The target was an ABC-type quaternary amine transporter, possibly a single domain of it.

Target sequence: MTAVVEVENVTRVFAAARSSVTALDDVSLSVAPGEFVSLIGPSGCGKSTLLRLIADLDEPTSGTVSVFGKTARRARLDQDYGIAFQQAGLLPWRTVAANIGLPLELHKVPASARKSRVAELLALVGLEEFAGHYPDQLSGGMQQRVAIARALAEKPRLLLMDEPFGALDEMTRERMQTELVRLCAETGAAVVFVTHSIPEAVFLSDRVVVMTPRPGRVTRVIEVRLGPASDRGERLRESADFYATVTAVREALHGDGASLPVGVETR

Starting nanobody, numbered sequentially along the chain: QVQLQESGGGLVQAGGSLRLSCAASGSISDNYFMTWYRQAPGKQREWVATMESNGTLFYASSVEGRFTLSRDNAKNTVYLQMNSLKPEDTAVYYCNLVQSYLSYWGQGTQVTVSS

The two are predicted to dock like this:
């Protein structure tokens, strides 16, 4: 089965005035079609750097990144993925609807089809009444929902997300997590998701990739065996299996490496 | 891949004028947005003005009529002409370019308007 994302032996070194900083050291990772993978690790571990390399927002010092069998640069130029960052990055001179529709506009989707898709996305993120509003009329959480809707506009088969729910309150975050899992199950999208929240990573993912402090390396890959994404509802967070998996991830972050009873695998 | 360099900031009396420049270098596509933002001490970054690649101009209401964007395509440079400056225009002004989902920022240039 061909991986959607293939990171092979990637190292990223930044030159500083008097020294160099190795952000990532010999990192390898693959993501299967439809697979939800979270990256987690301590601050400065390079998880956002890795995401940026996959998105061609940065270039590796050595190693290779491929996306859909193409170079990362080619995949970006072909607009093969949706992307959402913790900071929403909305265009302040455009309405909510115009922000969401931007990817469709750039690919010259006809106006009637764009309008229909944007209406669908507004309903998805619960912002139907704000279509004509501007970003400065929205809360940070609302702006983030617009950015997520924009990332989904072309029904991408790959989503790249860097702490996309960080500005949201707890209730909104949990609702958006549930909606994201449901949407990915419906579309078959693969996801690479950066977070610092262990419960979030476990709730969303098929695998959780645990990274070391700088220089970032993959220290564990934990399979999440909580049933199919379509069955992950709000009650999942109260189950014994959920807490066991959360514990395994927490222990991997502290370097313990202990296996969980539910078949957690280490690397 | 794209670098932005702002210039033209400084100290000016209220009612005066300044012209900011943002020179872009690197690989610039046919579809981009060139934008000025500003950030006053203790405040959030505020959108000021944008030029879309087709030449369409947008201004924040707080600066409309006083600020004017223009472009020199031969130099890949966007200018912000700031007239009738007020003390509340005091801020660090940042140039921003967005293309192909990438956002590039300059280091900023200080504008100080004394009363």
């Amino acid at each position: 089965m061909t991986a959607v994302v293939e990171v092979e032996n990637v190292t990223r070194v930044f030159a500083a005035a008097r020294s160099s900083v190795t952000a990532l050291d010999d990192v390898s990772l693959s993501v299967a079609p439809g697979e939800f993978v979270s990256l987690i690790g301590p601050s400065g571990c390079g998880k956002s750097t890795l995401l940026r390399l996959i998105a061609d927002l940065d270039e590796p010092t050595s190693g290779t990144v491929s996306v859909f069998g193409k170079t990362a640069r080619r995949a970006r130029l072909d607009q093969d993925y949706g992307i959402a960052f913790q900071q929403a990055g909305l265009l302040p001179w455009r309405t909510v609807a115009a922000n969401i529709g931007l990817p469709l506009e750039l690919h010259k989707v006809p106006a009637s089809a764009r309008k229909s898709r944007v209406a669908e996305l507004l309903a998805l993120v619960g912002l139907e009444e704000f279509a004509g509003h501007y970003p400065d009329q929205l809360s940070g959480g609302m702006q983030q929902r617009v950015a997520i809707a924009r990332a989904l506009a072309e029904k991408p088969r790959l989503l790249l997300m860097d702490e996309p729910f960080g500005a949201l309150d707890e209730m909104t975050r949990e609702r958006m997590q549930t909606e994201l899992v449901r949407l990915c199950a419906e579309t078959g999208a693969a996801v690479v998701f950066v977070t610092h929240s262990i419960p979030e990573a476990v709730f969303l993912s098929d695998r959780v990739v645990v990274m070391t402090p700088r220089p970032g390396r993959v220290t564990r890959v934990i399979e999440v065996r909580l049933g199919p994404a379509s069955d992950r509802g709000e009650r999942l967070r109260e189950s014994a299996d959920f807490y066991a998996t959360v514990t395994a991830v927490r222990e991997a972050l502290h370097g313990d490496g202990a296996s969980l009873p539910v078949g957690v695998e280490t690397r | 891949q794209v670098q932005l360099q702002e210039s033209g900031g400084g100290l000016v009396q209220a009612g005066g004028s300044l012209r900011l420049s943002c020179a872009a270098s690197g690989s610039i596509s046919d579809n981009y947005f060139m934008t000025w933002y500003r950030q006053a001490p203790g405040k959030q970054r505020e959108w000021v003005a944008t030029m879309e690649s087709n030449g369409t101009l947008f201004y924040a209401s707080s600066v409309e009529g006083r600020f004017t964007l223009s472009r020199d395509n031969a130099k890949n440079t966007v200018y912000l002409q700031m007239n009738s400056l007020k003390p509340e225009d005091t801020a660090v002004y940042y140039c921003n370019l967005v293309q192909s989902y990438l956002s590039y920022w300059g280091q900023g240039t200080q504008v100080t308007v004394s009363s």

All structures and binding effects here were computational predictions, with no experimental measurements behind them.

Trial 1 introduced E52M in CDR2, and the predicted interaction with the target weakened sharply. Glu52 had formed a hydrogen bond to target Trp93 and a salt bridge with Arg94, both in a loop. Methionine has no carboxylate to supply that pair of contacts, which probably explained why no reliable pose emerged. The starting design remained the parent sequence.

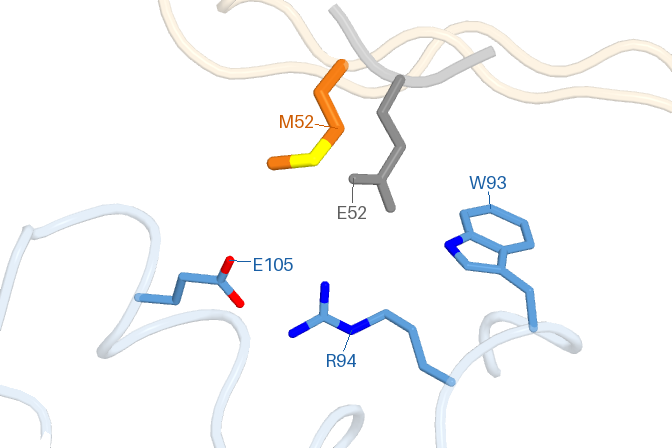
E52M beside target Trp93, Arg94 and Glu105, with the old side chain gray, the new one orange and target residues blue. Here and below, any dashes link polar atoms that lie close in one sampled model; the description keeps to bonds found in a majority of the models.

With S100N in CDR3, trial 2 outperformed the parent sequence in predicted binding. Ser100 had only grazed Arg76, on a target helix, and Asn100 did the same, so the contacts did not explain the gain. The mutation was carried forward.

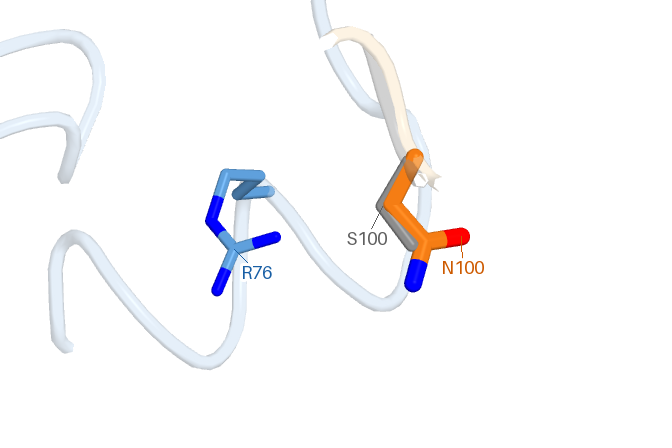
S100N shown with target Arg76.

Trial 3 tested T50R in CDR2, and predicted binding suffered badly. Thr50 had packed against target Trp93, whereas the arginine variant could not be placed with confidence. A long, charged side chain may have been too large for the space beside the indole ring. It was dropped.

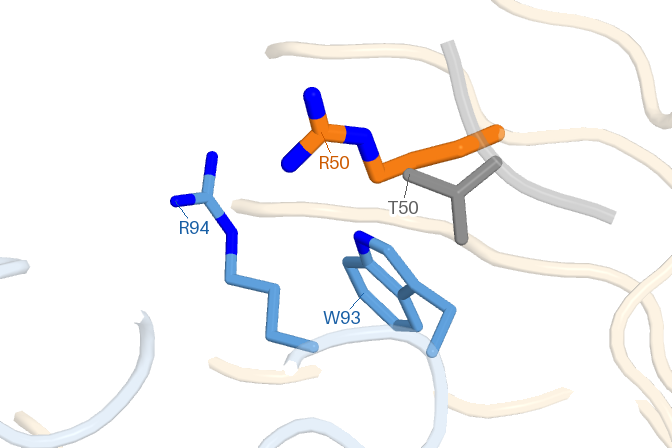
T50R shown with target Trp93 and Arg94.

Relative to the parent sequence, N100E in trial 4 gave a roughly equivalent predicted binder. Glu100 replaced the faint contact of Asn100 with a salt bridge to target Arg76. The cost of stripping water from both charges may have offset their attraction. Asn100 stayed.

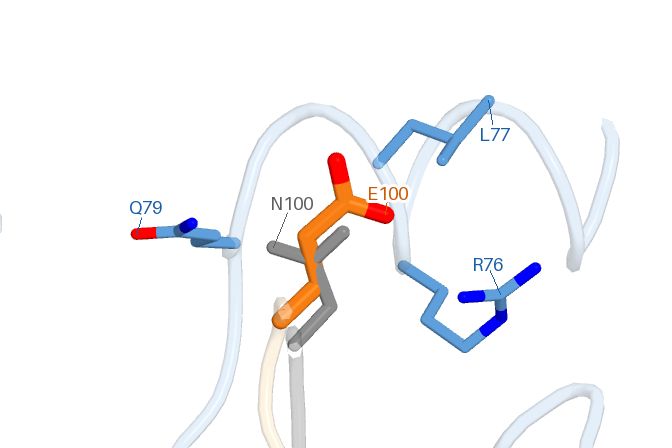
N100E shown with target Arg76, Leu77 and Gln79.

Trial 5 combined T35S/F58E, which left the predicted strength of the interaction about the same. In CDR1, Ser35 brushed target Trp93 as threonine had, and in CDR2, Glu58 packed on it in place of phenylalanine. The pose shifted, and binder Tyr37 gained packing against target Pro92. That may have compensated for the lost aromatic ring, though neither mutation's effect could be separated. Neither was kept.

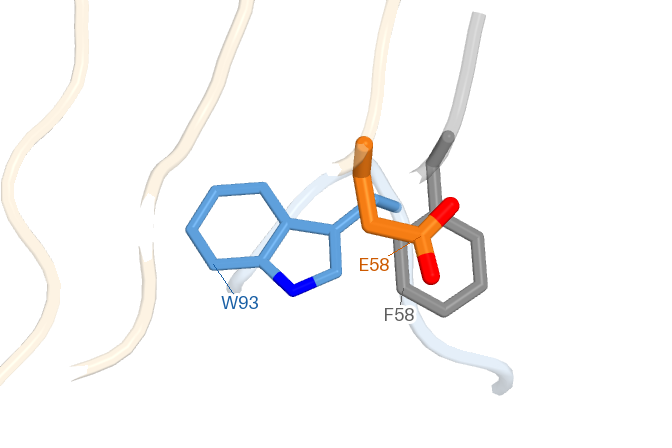
F58E shown with target Trp93.

In terms of predicted binding, T35Y in trial 6 made the nanobody far inferior to the parent sequence. Thr35 had lain just within reach of target Trp93, and with tyrosine there was no dependable pose. Since serine had been tolerated in the preceding pair, the position probably had room only for a small side chain. Thr35 was retained.

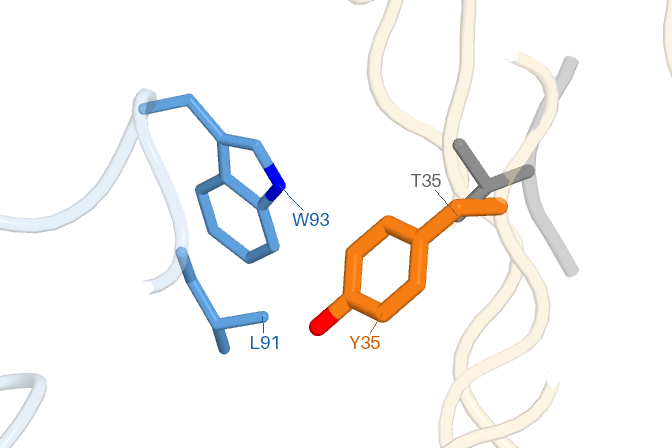
T35Y shown with target Leu91 and Trp93.

Once N100Q/L102R was introduced into CDR3 in trial 7, the modelled interaction strengthened. Where Asn100 had grazed target Arg76, Gln100 made a backbone hydrogen bond to it. Binder Leu102 had packed on target Leu57 and Arg76. Arg102 kept both contacts and also packed on target Asp56, forming a salt bridge with it and a hydrogen bond to its backbone. Binder Tyr101 gained a hydrogen bond to the backbone of target Tyr81.

Arginine appeared to suit this site by combining a long stem for packing with a charged tip for the aspartate, despite the like charge of Arg76 nearby. Neither mutation could be credited alone, and both entered the parent sequence.

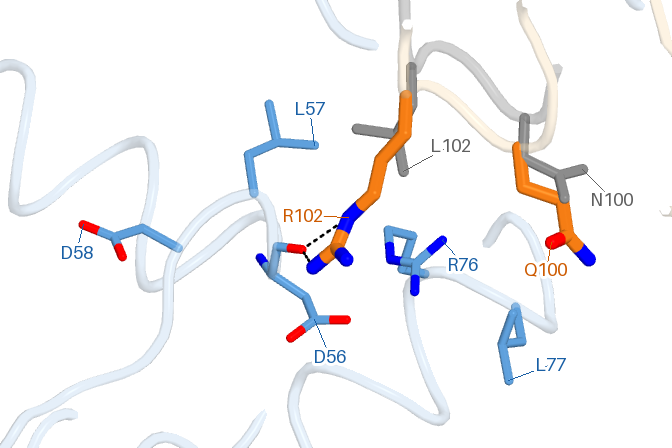
N100Q/L102R shown with target Asp56, Leu57, Asp58, Arg76 and Leu77.

With V98L in CDR3, trial 8 surpassed the parent sequence as a predicted binder. Val98 had made no consistent contact with the target, while the longer Leu98 just reached target Leu91. A little extra hydrophobic contact may have helped, although so light a touch was only a partial explanation. Leu98 was carried forward.

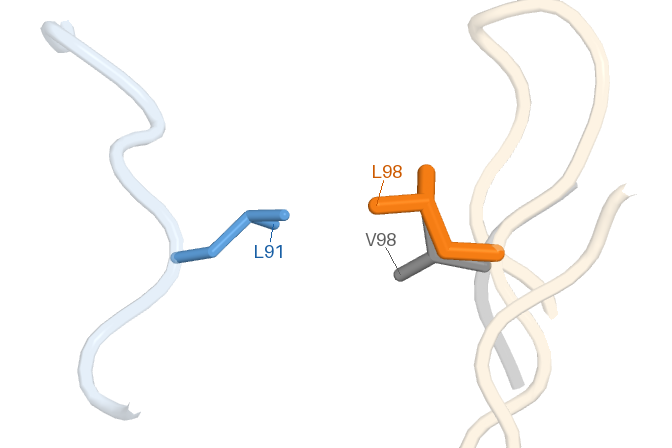
V98L shown with target Leu91.

On F33Y, the CDR1 mutation in trial 9, predicted binding suffered. Phe33 had packed against target Leu91, Trp93 and Leu102, whereas Tyr33 held only the first two. The added hydroxyl probably sat poorly in this hydrophobic patch and displaced the ring from the helix bearing Leu102. Phe33 stayed.

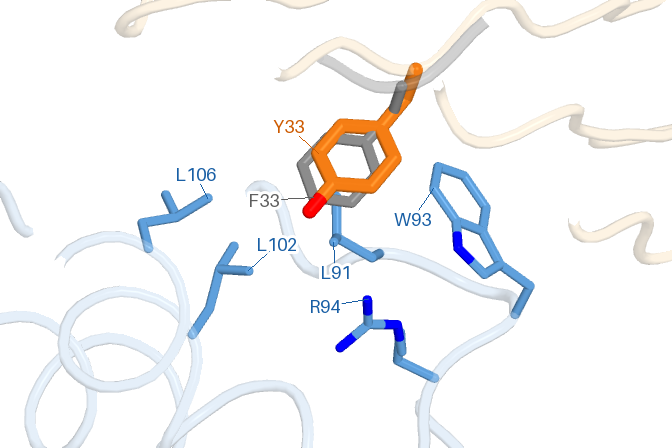
F33Y shown with target Leu91, Trp93, Arg94, Leu102 and Leu106.

Relative to the parent sequence, F58S in trial 10 produced a poorer predicted binder. Ser58 still packed on target Trp93, but presumably covered less of it than phenylalanine had. The longer glutamate had been tolerated here alongside T35S, so side-chain reach may have mattered more than aromaticity. The mutation was discarded.

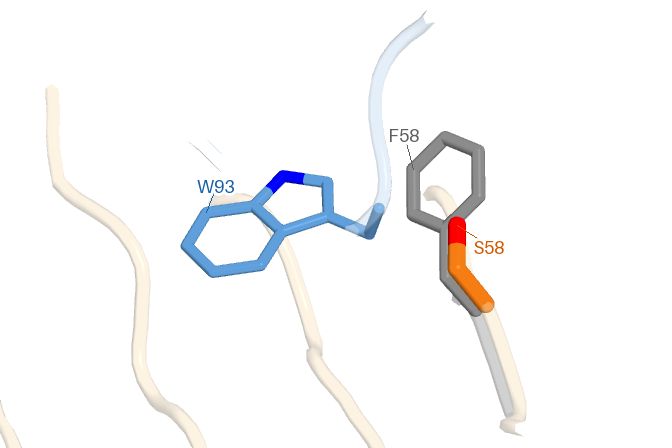
F58S shown with target Trp93.

Trial 11 made T50I, which greatly weakened the predicted interaction. The packing of Thr50 on target Trp93 gave way to a complex with no trustworthy pose. Isoleucine is hydrophobic and, like threonine, branched, yet it fared as poorly as arginine. Both exceed threonine in size and lack its hydroxyl, suggesting a tight fit, a need for that group, or both. Thr50 was kept.

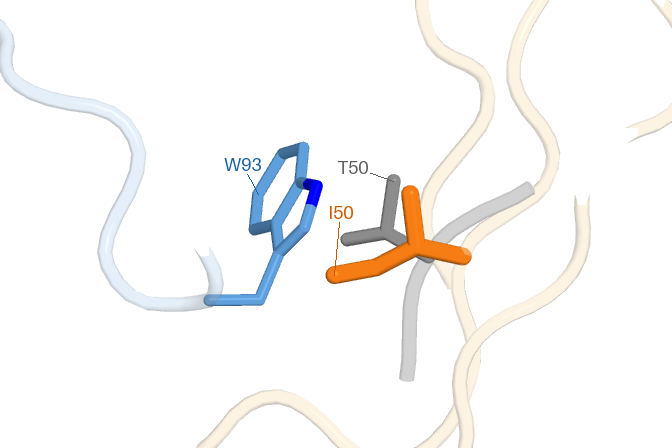
T50I shown with target Trp93.

For binding the target, Y101R in trial 12 was predicted to be far inferior to the parent sequence. In CDR3, Tyr101 had packed on target Gln79, Tyr81 and Ile83 and hydrogen-bonded to the Tyr81 backbone. With arginine, no convincing pose was found. A flexible, charged side chain probably could not replace a flat ring against this partly hydrophobic surface. Tyr101 remained.

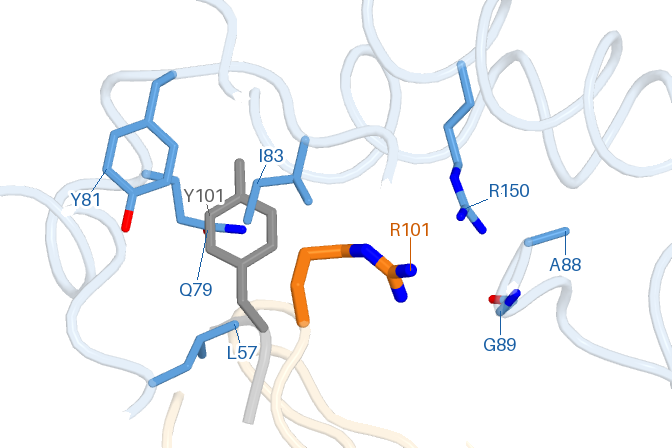
Y101R, with the variant laid onto the earlier design's pose, shown with target residues including Gln79, Tyr81, Ile83 and Arg150.

Once F33I/R102D was introduced in trial 13, the computed interaction weakened greatly. Ile33 kept only Trp93 of the three target residues that phenylalanine had touched. Asp102 formed a salt bridge with target Arg76 but lost the arginine's contacts with target Asp56 and Leu57.

The pose shifted, giving binder Asp30 a salt bridge with target Lys108 and binder Asn31 a hydrogen bond to the backbone of target Glu105. Meanwhile, Asn31 lost its packing on target Leu106, and binder Gln100 lost its hold on target Arg76 and Leu77. The new polar contacts apparently could not make up for these losses, though blame could not be divided between the mutations. Both were dropped.

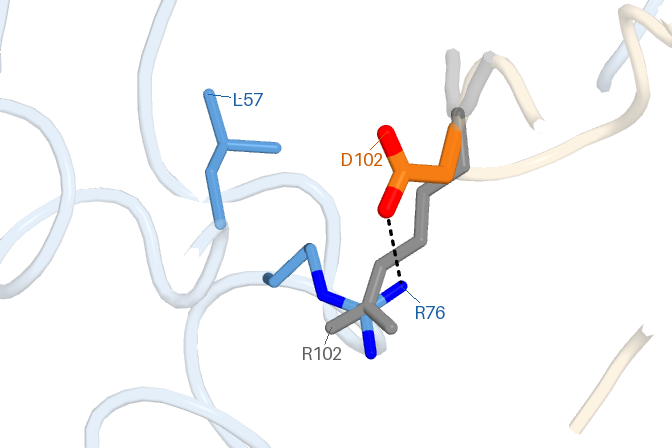
R102D, with the old binder laid onto the new pose, shown with target Leu57 and Arg76.

With F33Y/Y101D in trial 14, the parent sequence remained the better predicted binder. Tyr33 again missed target Leu102. Asp101 only skimmed target Leu57 and Gln79, giving up the tyrosine's packing and hydrogen bond, and binder Asn31 lost its packing on target Leu106. Aspartate was probably too short and polar to replace the ring, but F33Y had already been unfavorable alone, so the cost of Y101D was uncertain. The pair was not adopted.

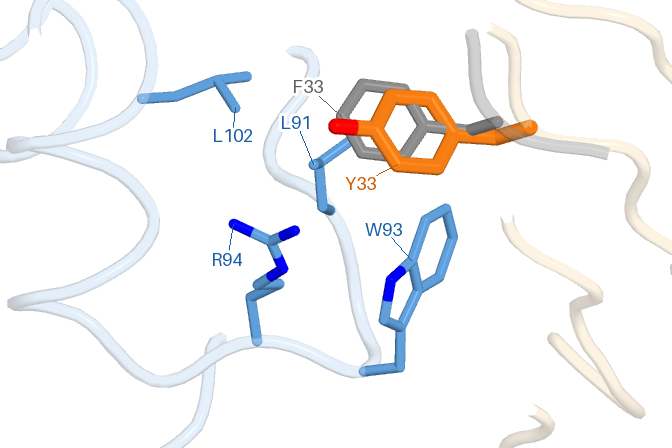
F33Y shown with target Leu91, Trp93, Arg94 and Leu102.

In the case of N31V/Q100D in trial 15, predicted binding suffered severely. In CDR1, Val31 packed on target Leu106 as asparagine had, and Asp100 preserved the glutamine's backbone hydrogen bond to target Arg76 and packing on Leu77. However, neighboring binder Tyr101 lost both its packing on target Tyr81 and its hydrogen bond to that residue's backbone. A subtle rearrangement of CDR3 may have been responsible, though it could not be traced to either mutation. The parent sequence was unchanged.

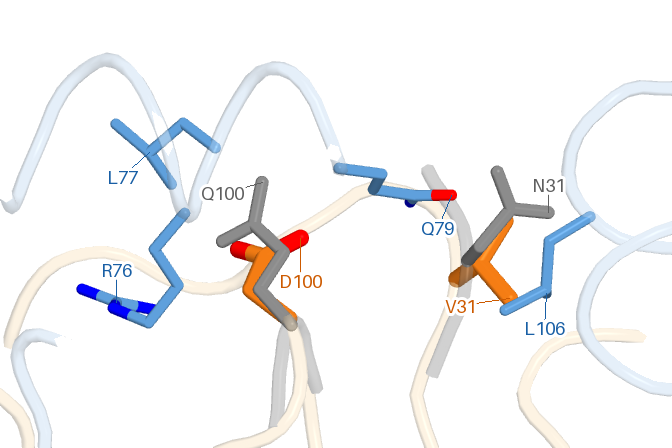
N31V/Q100D shown with target Arg76, Leu77, Gln79 and Leu106.

The best design overall came from trial 8 and carried V98L/S100Q/L102R relative to the start. It was predicted to bind far better than the starting nanobody, with a confidently modelled interface.

Final sequence: QVQLQESGGGLVQAGGSLRLSCAASGSISDNYFMTWYRQAPGKQREWVATMESNGTLFYASSVEGRFTLSRDNAKNTVYLQMNSLKPEDTAVYYCNLLQQYRSYWGQGTQVTVSS

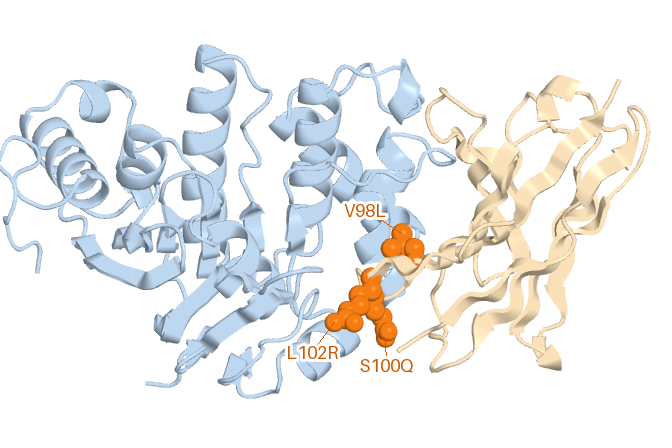
The whole final complex, with the target pale blue, the binder pale orange and side chains that differ from the start as orange spheres.

The predictions favored a binder that surrounded target Trp93 with Phe33, framework Trp47, Thr50 and Phe58, while Glu52 supplied a carboxylate to target Trp93 and Arg94. Binder position 33 did best with a nonpolar aromatic ring that also reached target Leu91 and Leu102. Position 50 favored threonine, position 35 a small residue, and position 58 more bulk than serine.

In CDR3, the predictions favored leucine at 98 near target Leu91, and tyrosine at 101 against target Gln79, Tyr81 and Ile83. They also favored glutamine at 100 beside target Arg76 and Leu77, together with arginine at 102 reaching target Asp56. They argued against enlarging binder positions 35 or 50, removing the acid at 52, adding a hydroxyl at 33 or putting a charged residue in place of Tyr101. Acidic residues at 100 or 102 brought no predicted gain in the variants tried, even when they formed a salt bridge with target Arg76.